Fitting a minibinder to a HAD domain protein

The surface that concerns us belongs to a HAD domain-containing protein from Candidatus Methylopumilus planktonicus. It is a patchwork of helices and loops, with charged, polar and hydrophobic side chains lying close together.

Here is the target sequence, which may be one domain of the protein: MKAKYLFLDFDGVLHSSLCADNDRFSKVNLLSQAFISSPCQIIISSSWRFQFTLDQMKKMLPVNISNLIIDVTGDAITAEYARYFEIKQWLTNKQKPFADWMAIDDSVNEFPPDCPNLIATKSSQGITKDQIIELKQWLD

And here is the 89-residue minibinder that served as the start: SEEERIREKLEALAEILDFLVEYLREVGSPKVRMARYRRREVRSLMERFEGGKVSPSYASFRLFEMDKKLRRFIRDVEEEERKREERRR

Folding the sequences together gives this model.
């Protein structure tokens, strides 16, 4: 059984990018539903990795998500489709260039057009039921 | 025009971030990583806006978002500098 790797953004995914501080992570319980019967390994791709340690970020999240988090992506890349190449670099560095992976991200322009590995959110909403359906289909 | 206003705001953010990146690099702050990331975001939006790849309303939304995040980041940098100055006294 091959492992599945989910690259998880925070802003515009786990909450609206414009939310008040008290509303941060408002979408986390919705996301948690996808992992109940089909876990994966989560890598944090969020810019929060530049402000907080992995342990700090895990403490901000419910245990059923934080237990799935194994790593963060590396330093920021200055290039077209930067988020995509940050993900590919992580995969290559871990000797997993052909791994089964998916990203959840609101920054569509940081991925190649029509990237099959991207579950795109709207920054103003964060993840919704539609993206959870896509995620569950991939986890299946 | 709306487009000129957007361009001016993008240029202003880029200038602030250029300064922050150089300053944080000079003082050896780990916050330089976040500053470089924020600068990449602004530069990417500028490029796409000038190339006609994003609408003015999308660019305005991203500008508001980026400005809010930058203001918070600047406060964090200022607090770090205040603590550094206190240790030197």

Every structure and outcome you will meet was predicted by computer, and none was measured at the bench. Each trial made one or more swaps in the best design so far and was compared with that design.

Trial 1 was R72Y, and the predicted effect was negative. This swap in the binder's third helix traded a flexible, positively charged side chain for a neutral aromatic one. Neither the start nor the variant could be placed reliably on the target, so there were no contacts to explain the result, and the start was kept.

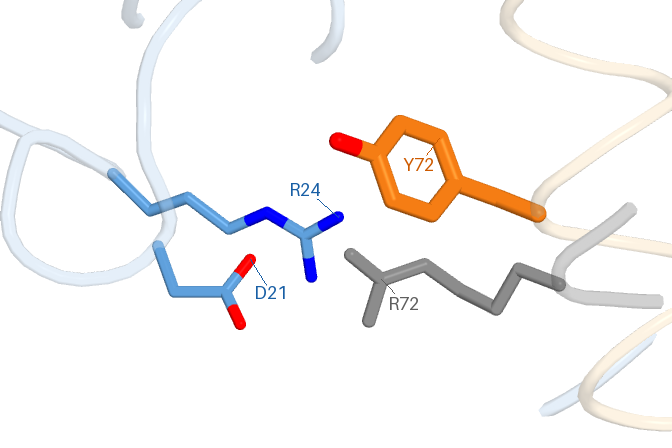
R72Y is shown with the old side chain in gray, the new one in orange, and target residues Asp21 and Arg24 in blue. Dashes in these pictures mark polar contacts in a single prediction; some don't hold up in repeat predictions, and the text doesn't count them.

Trial 2, R48K + D76M, also had a negative predicted effect. The first swap preserved a positive charge on the binder's second helix, while the other replaced an acid on the third with a hydrophobic chain. The binder's position remained uncertain, leaving the cause unknown, and both swaps were dropped.

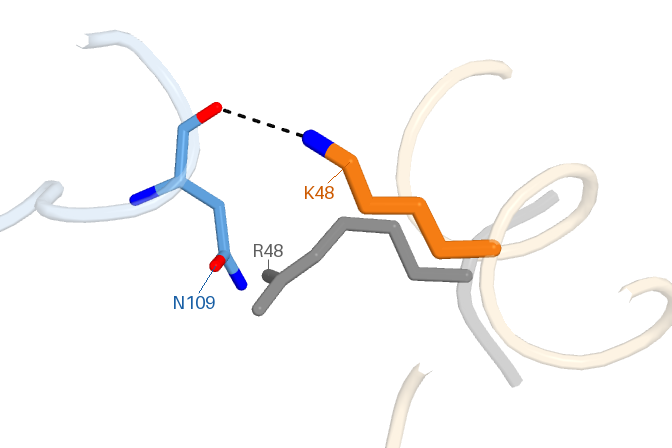
R48K is shown with the target's Asn109.

In trial 3 came R40L + K68R, and the predicted effect was positive. Now the binder had a well-defined place on the target. Its Leu40, on the second helix, rested against target Thr78, whose methyl group makes a reasonable partner for leucine. Its Arg68, on the third helix, lay against target Leu18 and hydrogen-bonded to that residue's backbone. Either swap could have brought the gain, and both were carried forward.

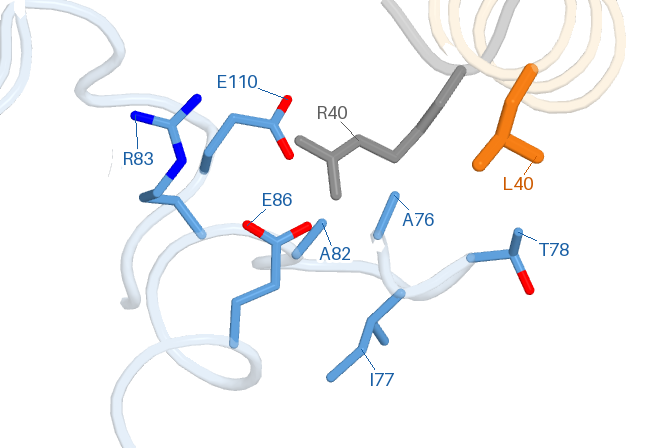
R40L appears with target residues including Ala76, Thr78, Ala82 and Arg83.

Trial 4 made the swap R72Q, with a strongly negative predicted effect. The binder's Arg72 had formed a salt bridge with target Asp21, while lying against target Arg24 despite their like charges. Glutamine is shorter and neutral, and with it the binder had no dependable placement. Presumably the salt bridge was worth more than any relief from repulsion, and arginine stayed.

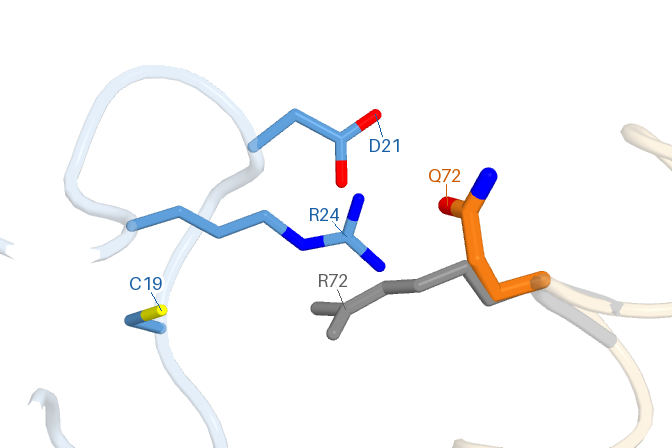
R72Q is laid onto the earlier design's pose, with target Cys19, Asp21 and Arg24.

For trial 5, R33M + R72W, the predicted effect was again strongly negative. Binder Arg33, on the second helix, had hydrogen-bonded to the backbone of target Arg49 and leaned on target Phe50. Methionine's side chain cannot donate that bond, and tryptophan cannot replace the salt bridge to target Asp21. No clear complex emerged, though the two swaps' shares in that could not be separated.

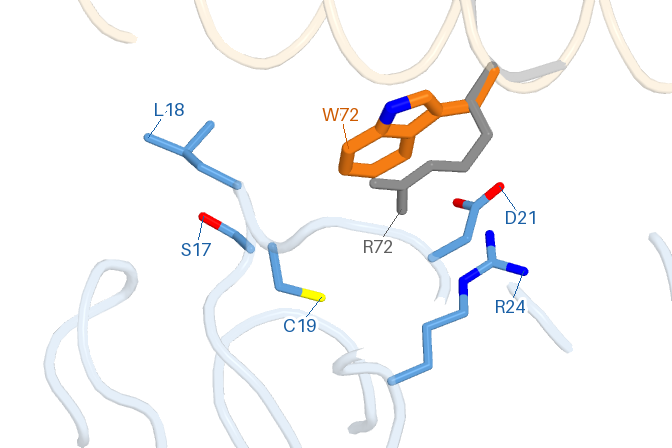
R72W is overlaid on the earlier pose, with target residues including Leu18, Asp21 and Arg24.

Trial 6 was M34Q alone, and its predicted effect was large and negative. Met34, on the binder's second helix, had nestled against target Ser47, Phe50 and Gln51, with a backbone-to-backbone hydrogen bond to Phe50. Glutamine has the same backbone and a similar length, yet the binder lost its defined position. That suggested a need for methionine's nonpolar side chain beside the aromatic ring.

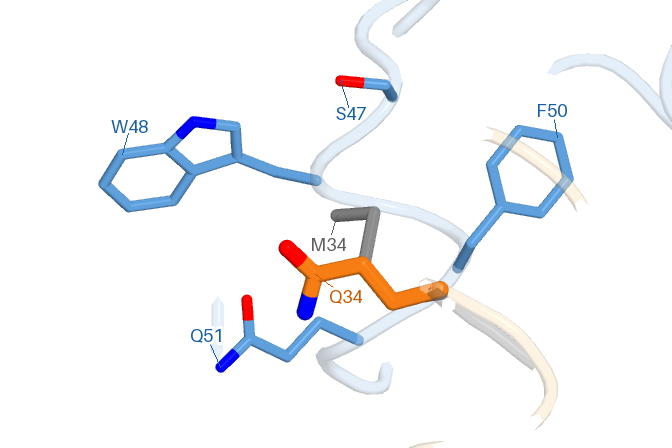
M34Q is shown among target Ser47, Trp48, Phe50 and Gln51.

Trial 7 paired Y37K + Y58F, and the predicted effect was sharply negative. Tyr37, on the binder's second helix, had sat against target Ser47, Phe50 and Ala76, whereas Tyr58, on the third, only grazed target Asn109. The variant could not be placed with confidence. Exchanging a well-packed ring for a charged chain seemed the likelier cause, but this trial did not isolate it.

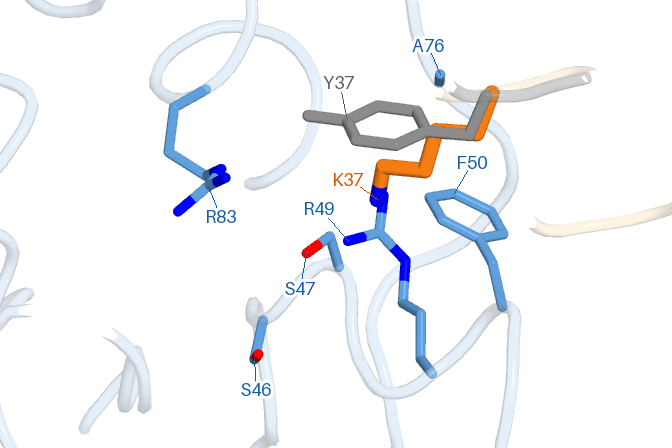
Y37K is superimposed on the earlier pose, with target residues including Ser47, Phe50, Ala76 and Arg83.

With K69H, trial 8 gave a positive predicted effect. Lys69, on the binder's third helix, had touched target Asp11. Histidine kept that contact and added a hydrogen bond to the backbone of target Ser17. You might have expected lysine to be preferred next to an acid, but the compact ring apparently put a hydrogen-bonding group where the target's loop could use it. His69 joined the best design so far.

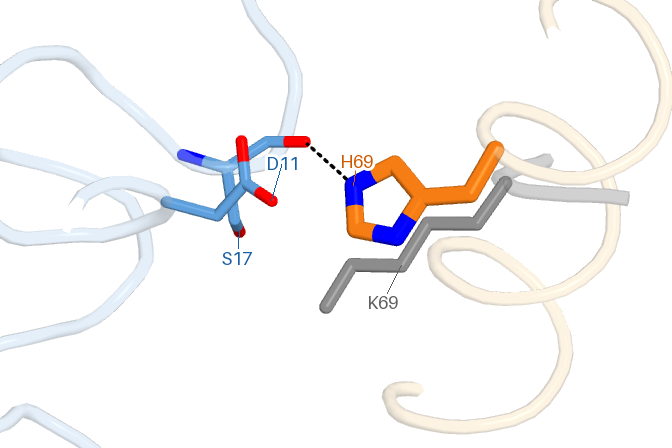
K69H is drawn with target Asp11 and Ser17.

Trial 9 combined Y37L + V54P, for a strongly negative predicted effect. Leucine kept binder position 37 hydrophobic but removed the broad ring that had met target Ser47, Phe50 and Ala76. Val54, in a binder loop, had only brushed target Asn109, although proline could have altered that loop's shape. With no trustworthy arrangement for the variant, either explanation remained possible.

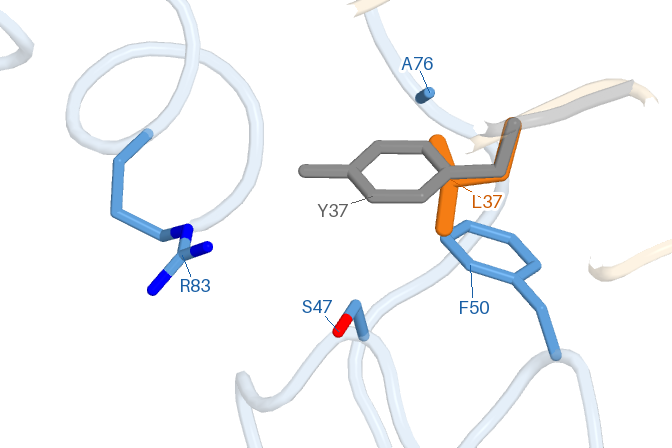
Y37L is laid onto the earlier pose, with target Ser47, Phe50, Ala76 and Arg83.

Trial 10 brought R72Y into this newer background, where the predicted effect was heavily negative. Binder Arg72 now hydrogen-bonded to the backbone of target Cys19, besides pairing with Asp21 and touching Arg24. Tyrosine left the binder without a settled position. Glutamine, tryptophan and tyrosine all lack arginine's positive charge, which was plausibly what this spot required.

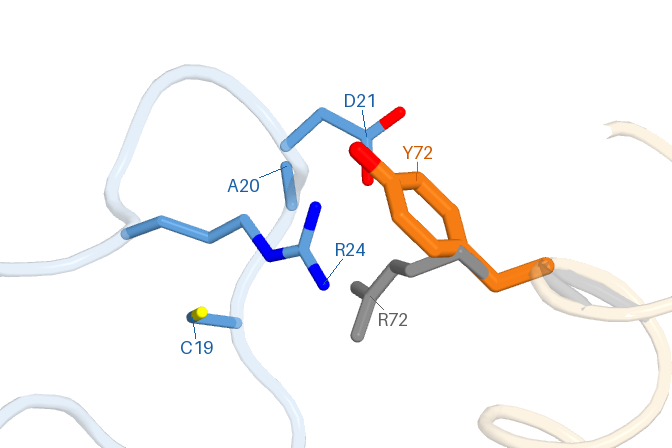
R72Y is overlaid on the earlier pose, with target Cys19, Ala20, Asp21 and Arg24.

In trial 11, R38F + L40F + D76E had a large negative predicted effect. On the binder's second helix, Arg38 had made only glancing contact with target Asp11 and Ser47, while Leu40 met target Thr78. On the third, Asp76 had hydrogen-bonded to target Gln51. Bulky rings may have crowded the interface, or the longer acid may have missed its partner, but the modelled complex was too uncertain to say.

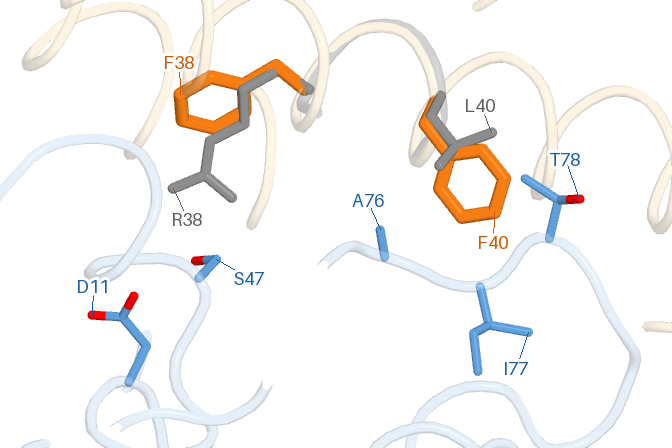
L40F + R38F are superimposed on the earlier pose, with target residues including Asp11, Ser47 and Thr78.

Trial 12 was M34R, and the predicted effect proved strongly negative. Binder Met34 had been lying against target Phe50 and Gln51, with its backbone bonded to Phe50, and arginine gave no reliable fit. A neutral polar replacement and a charged one had now each fared badly alone, strengthening the inference that this position depended on nonpolar packing.

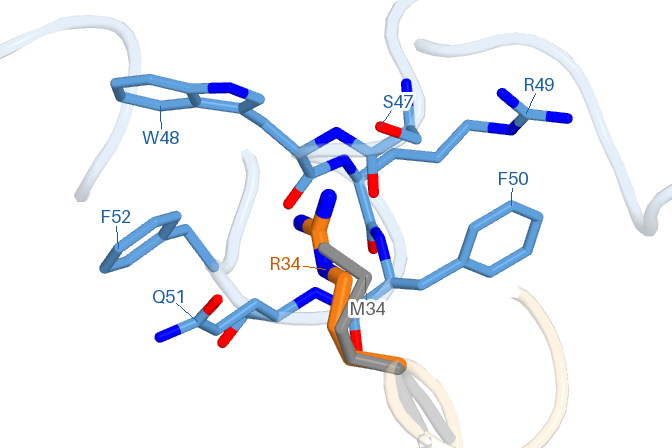
M34R is laid onto the earlier pose, with the target stretch from Ser47 to Phe52.

Trial 13 made the swap Y37F, and the predicted effect was about neutral. Phenylalanine met target Ser47, Phe50 and Ala76 just as tyrosine had. The hydroxyl therefore seemed dispensable, and the ring looked like the useful part, a reading consistent with the earlier lysine and leucine variants. The best design so far kept Tyr37.

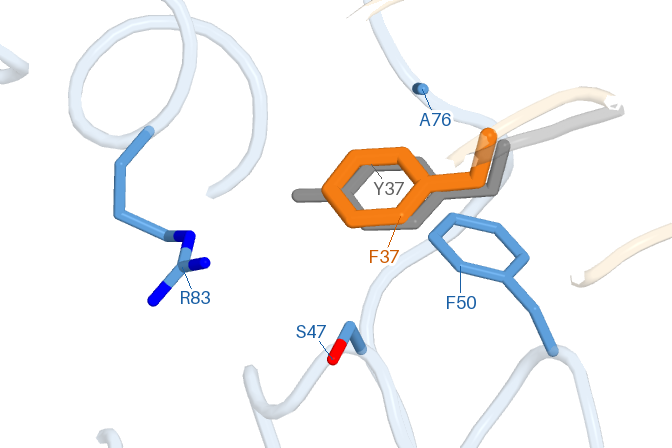
Y37F appears with target Ser47, Phe50, Ala76 and Arg83.

S44K followed in trial 14, with a positive predicted effect. Ser44, on the binder's second helix, had made no lasting contact with the target. Lysine reached target Glu110 and formed a salt bridge, so added length and a complementary charge probably explained the gain. Elsewhere, binder Glu65 came to rest against target Leu18. Lys44 was carried forward.

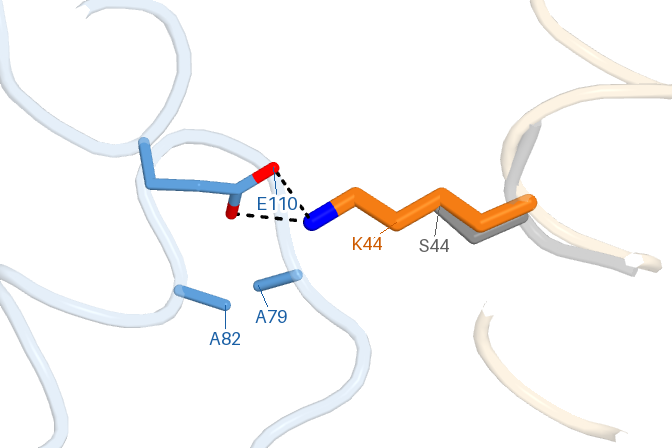
S44K is shown with target Ala79, Ala82 and Glu110.

Trial 15 combined F49L + F64E + R68H, and the predicted effect came out positive. Position 49, on the binder's second helix, had no steady target contact before or after. On the third helix, Glu64 lay against target Leu18 as phenylalanine had. His68 also stayed against Leu18 and kept the hydrogen bond that arginine had been making to the backbone of target Cys19, but lost the one to Leu18's backbone. Binder Phe61 also lost touch with Leu18. These contacts did not explain the improvement, and no single swap could be credited. All three were kept.

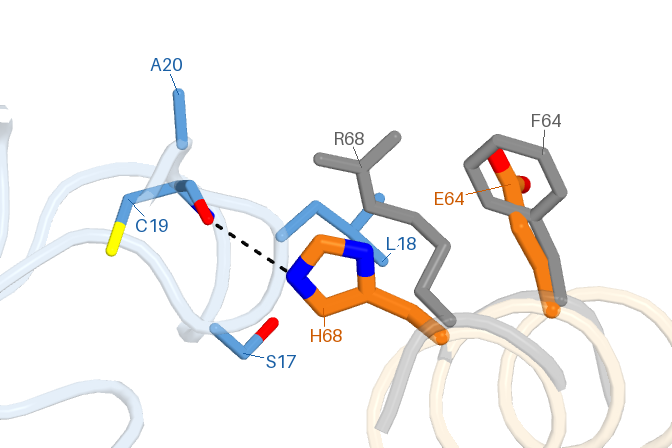
R68H + F64E are drawn with target Ser17, Leu18, Cys19 and Ala20.

Trial 16 was R33F + Y58T, and its predicted effect was strongly negative. Binder Arg33 by then had a salt bridge to target Asp75, along with its bond to the Arg49 backbone and its contact with Phe50. Binder Tyr58 was hydrogen-bonded to target Asn109. Phenylalanine cannot supply arginine's polar interactions, and threonine may have been too short to reach Asn109. Either loss could have accounted for the variant's uncertain placement, and neither swap was kept.

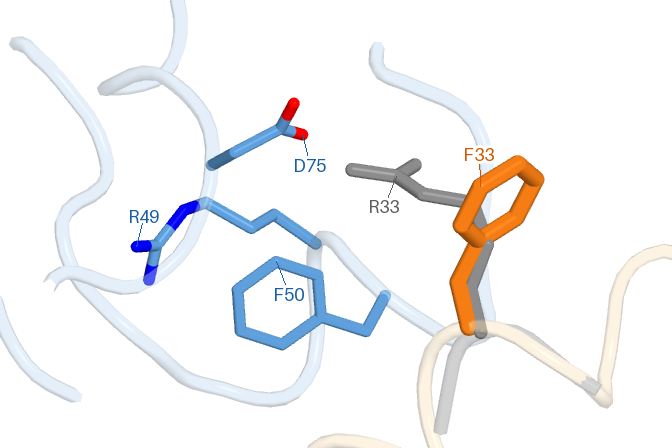
R33F is overlaid on the earlier pose, with target Arg49, Phe50 and Asp75.

So the overall best design came from trial 15. Relative to the start it carried R40L + S44K + F49L + F64E + K68H + K69H, with position 68 having passed through arginine. Together their predicted effect was strongly positive, and the interface was modelled with confidence.

Here is its sequence: SEEERIREKLEALAEILDFLVEYLREVGSPKVRMARYRRLEVRKLMERLEGGKVSPSYASFRLEEMDHHLRRFIRDVEEEERKREERRR

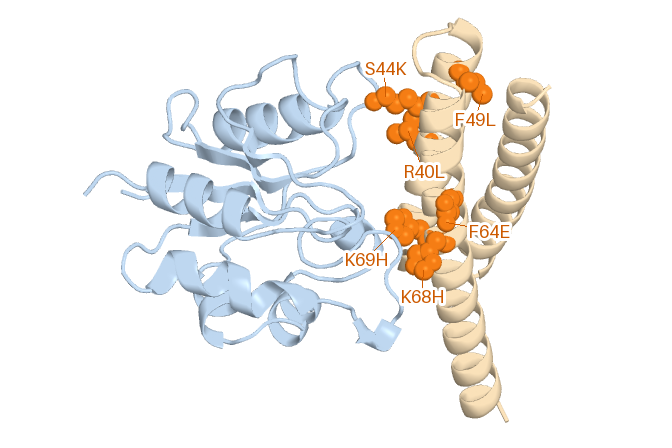
The whole final complex is shown with the target in pale blue, the binder in pale orange, and side chains that differ from the start as orange spheres.

What, then, did this target want from a binder? Along the binder's second helix, the predictions favored nonpolar packing around target Phe50, with methionine at 34 and an aromatic ring at 37, either tyrosine or phenylalanine. They also favored long, positively charged side chains within reach of the target's acids: Lys44 for Glu110 and, less certainly, Arg33 for Asp75. Leucine at 40 appeared to suit target Thr78, though it was never tested alone.

Along the third helix, the predictions favored arginine at 72, paired with target Asp21, and histidine at 69, bonded to the backbone of target Ser17. Arginine and histidine at 68 could each bond to the backbone of that same loop. The hydrogen bonds from binder Tyr58 to target Asn109 and from binder Asp76 to target Gln51 looked worth preserving, although the evidence came only from combined swaps. The clearest things to avoid, for predicted binding, were a polar or charged side chain at 34 and a neutral one at 72, followed more tentatively by the loss of the ring at 37.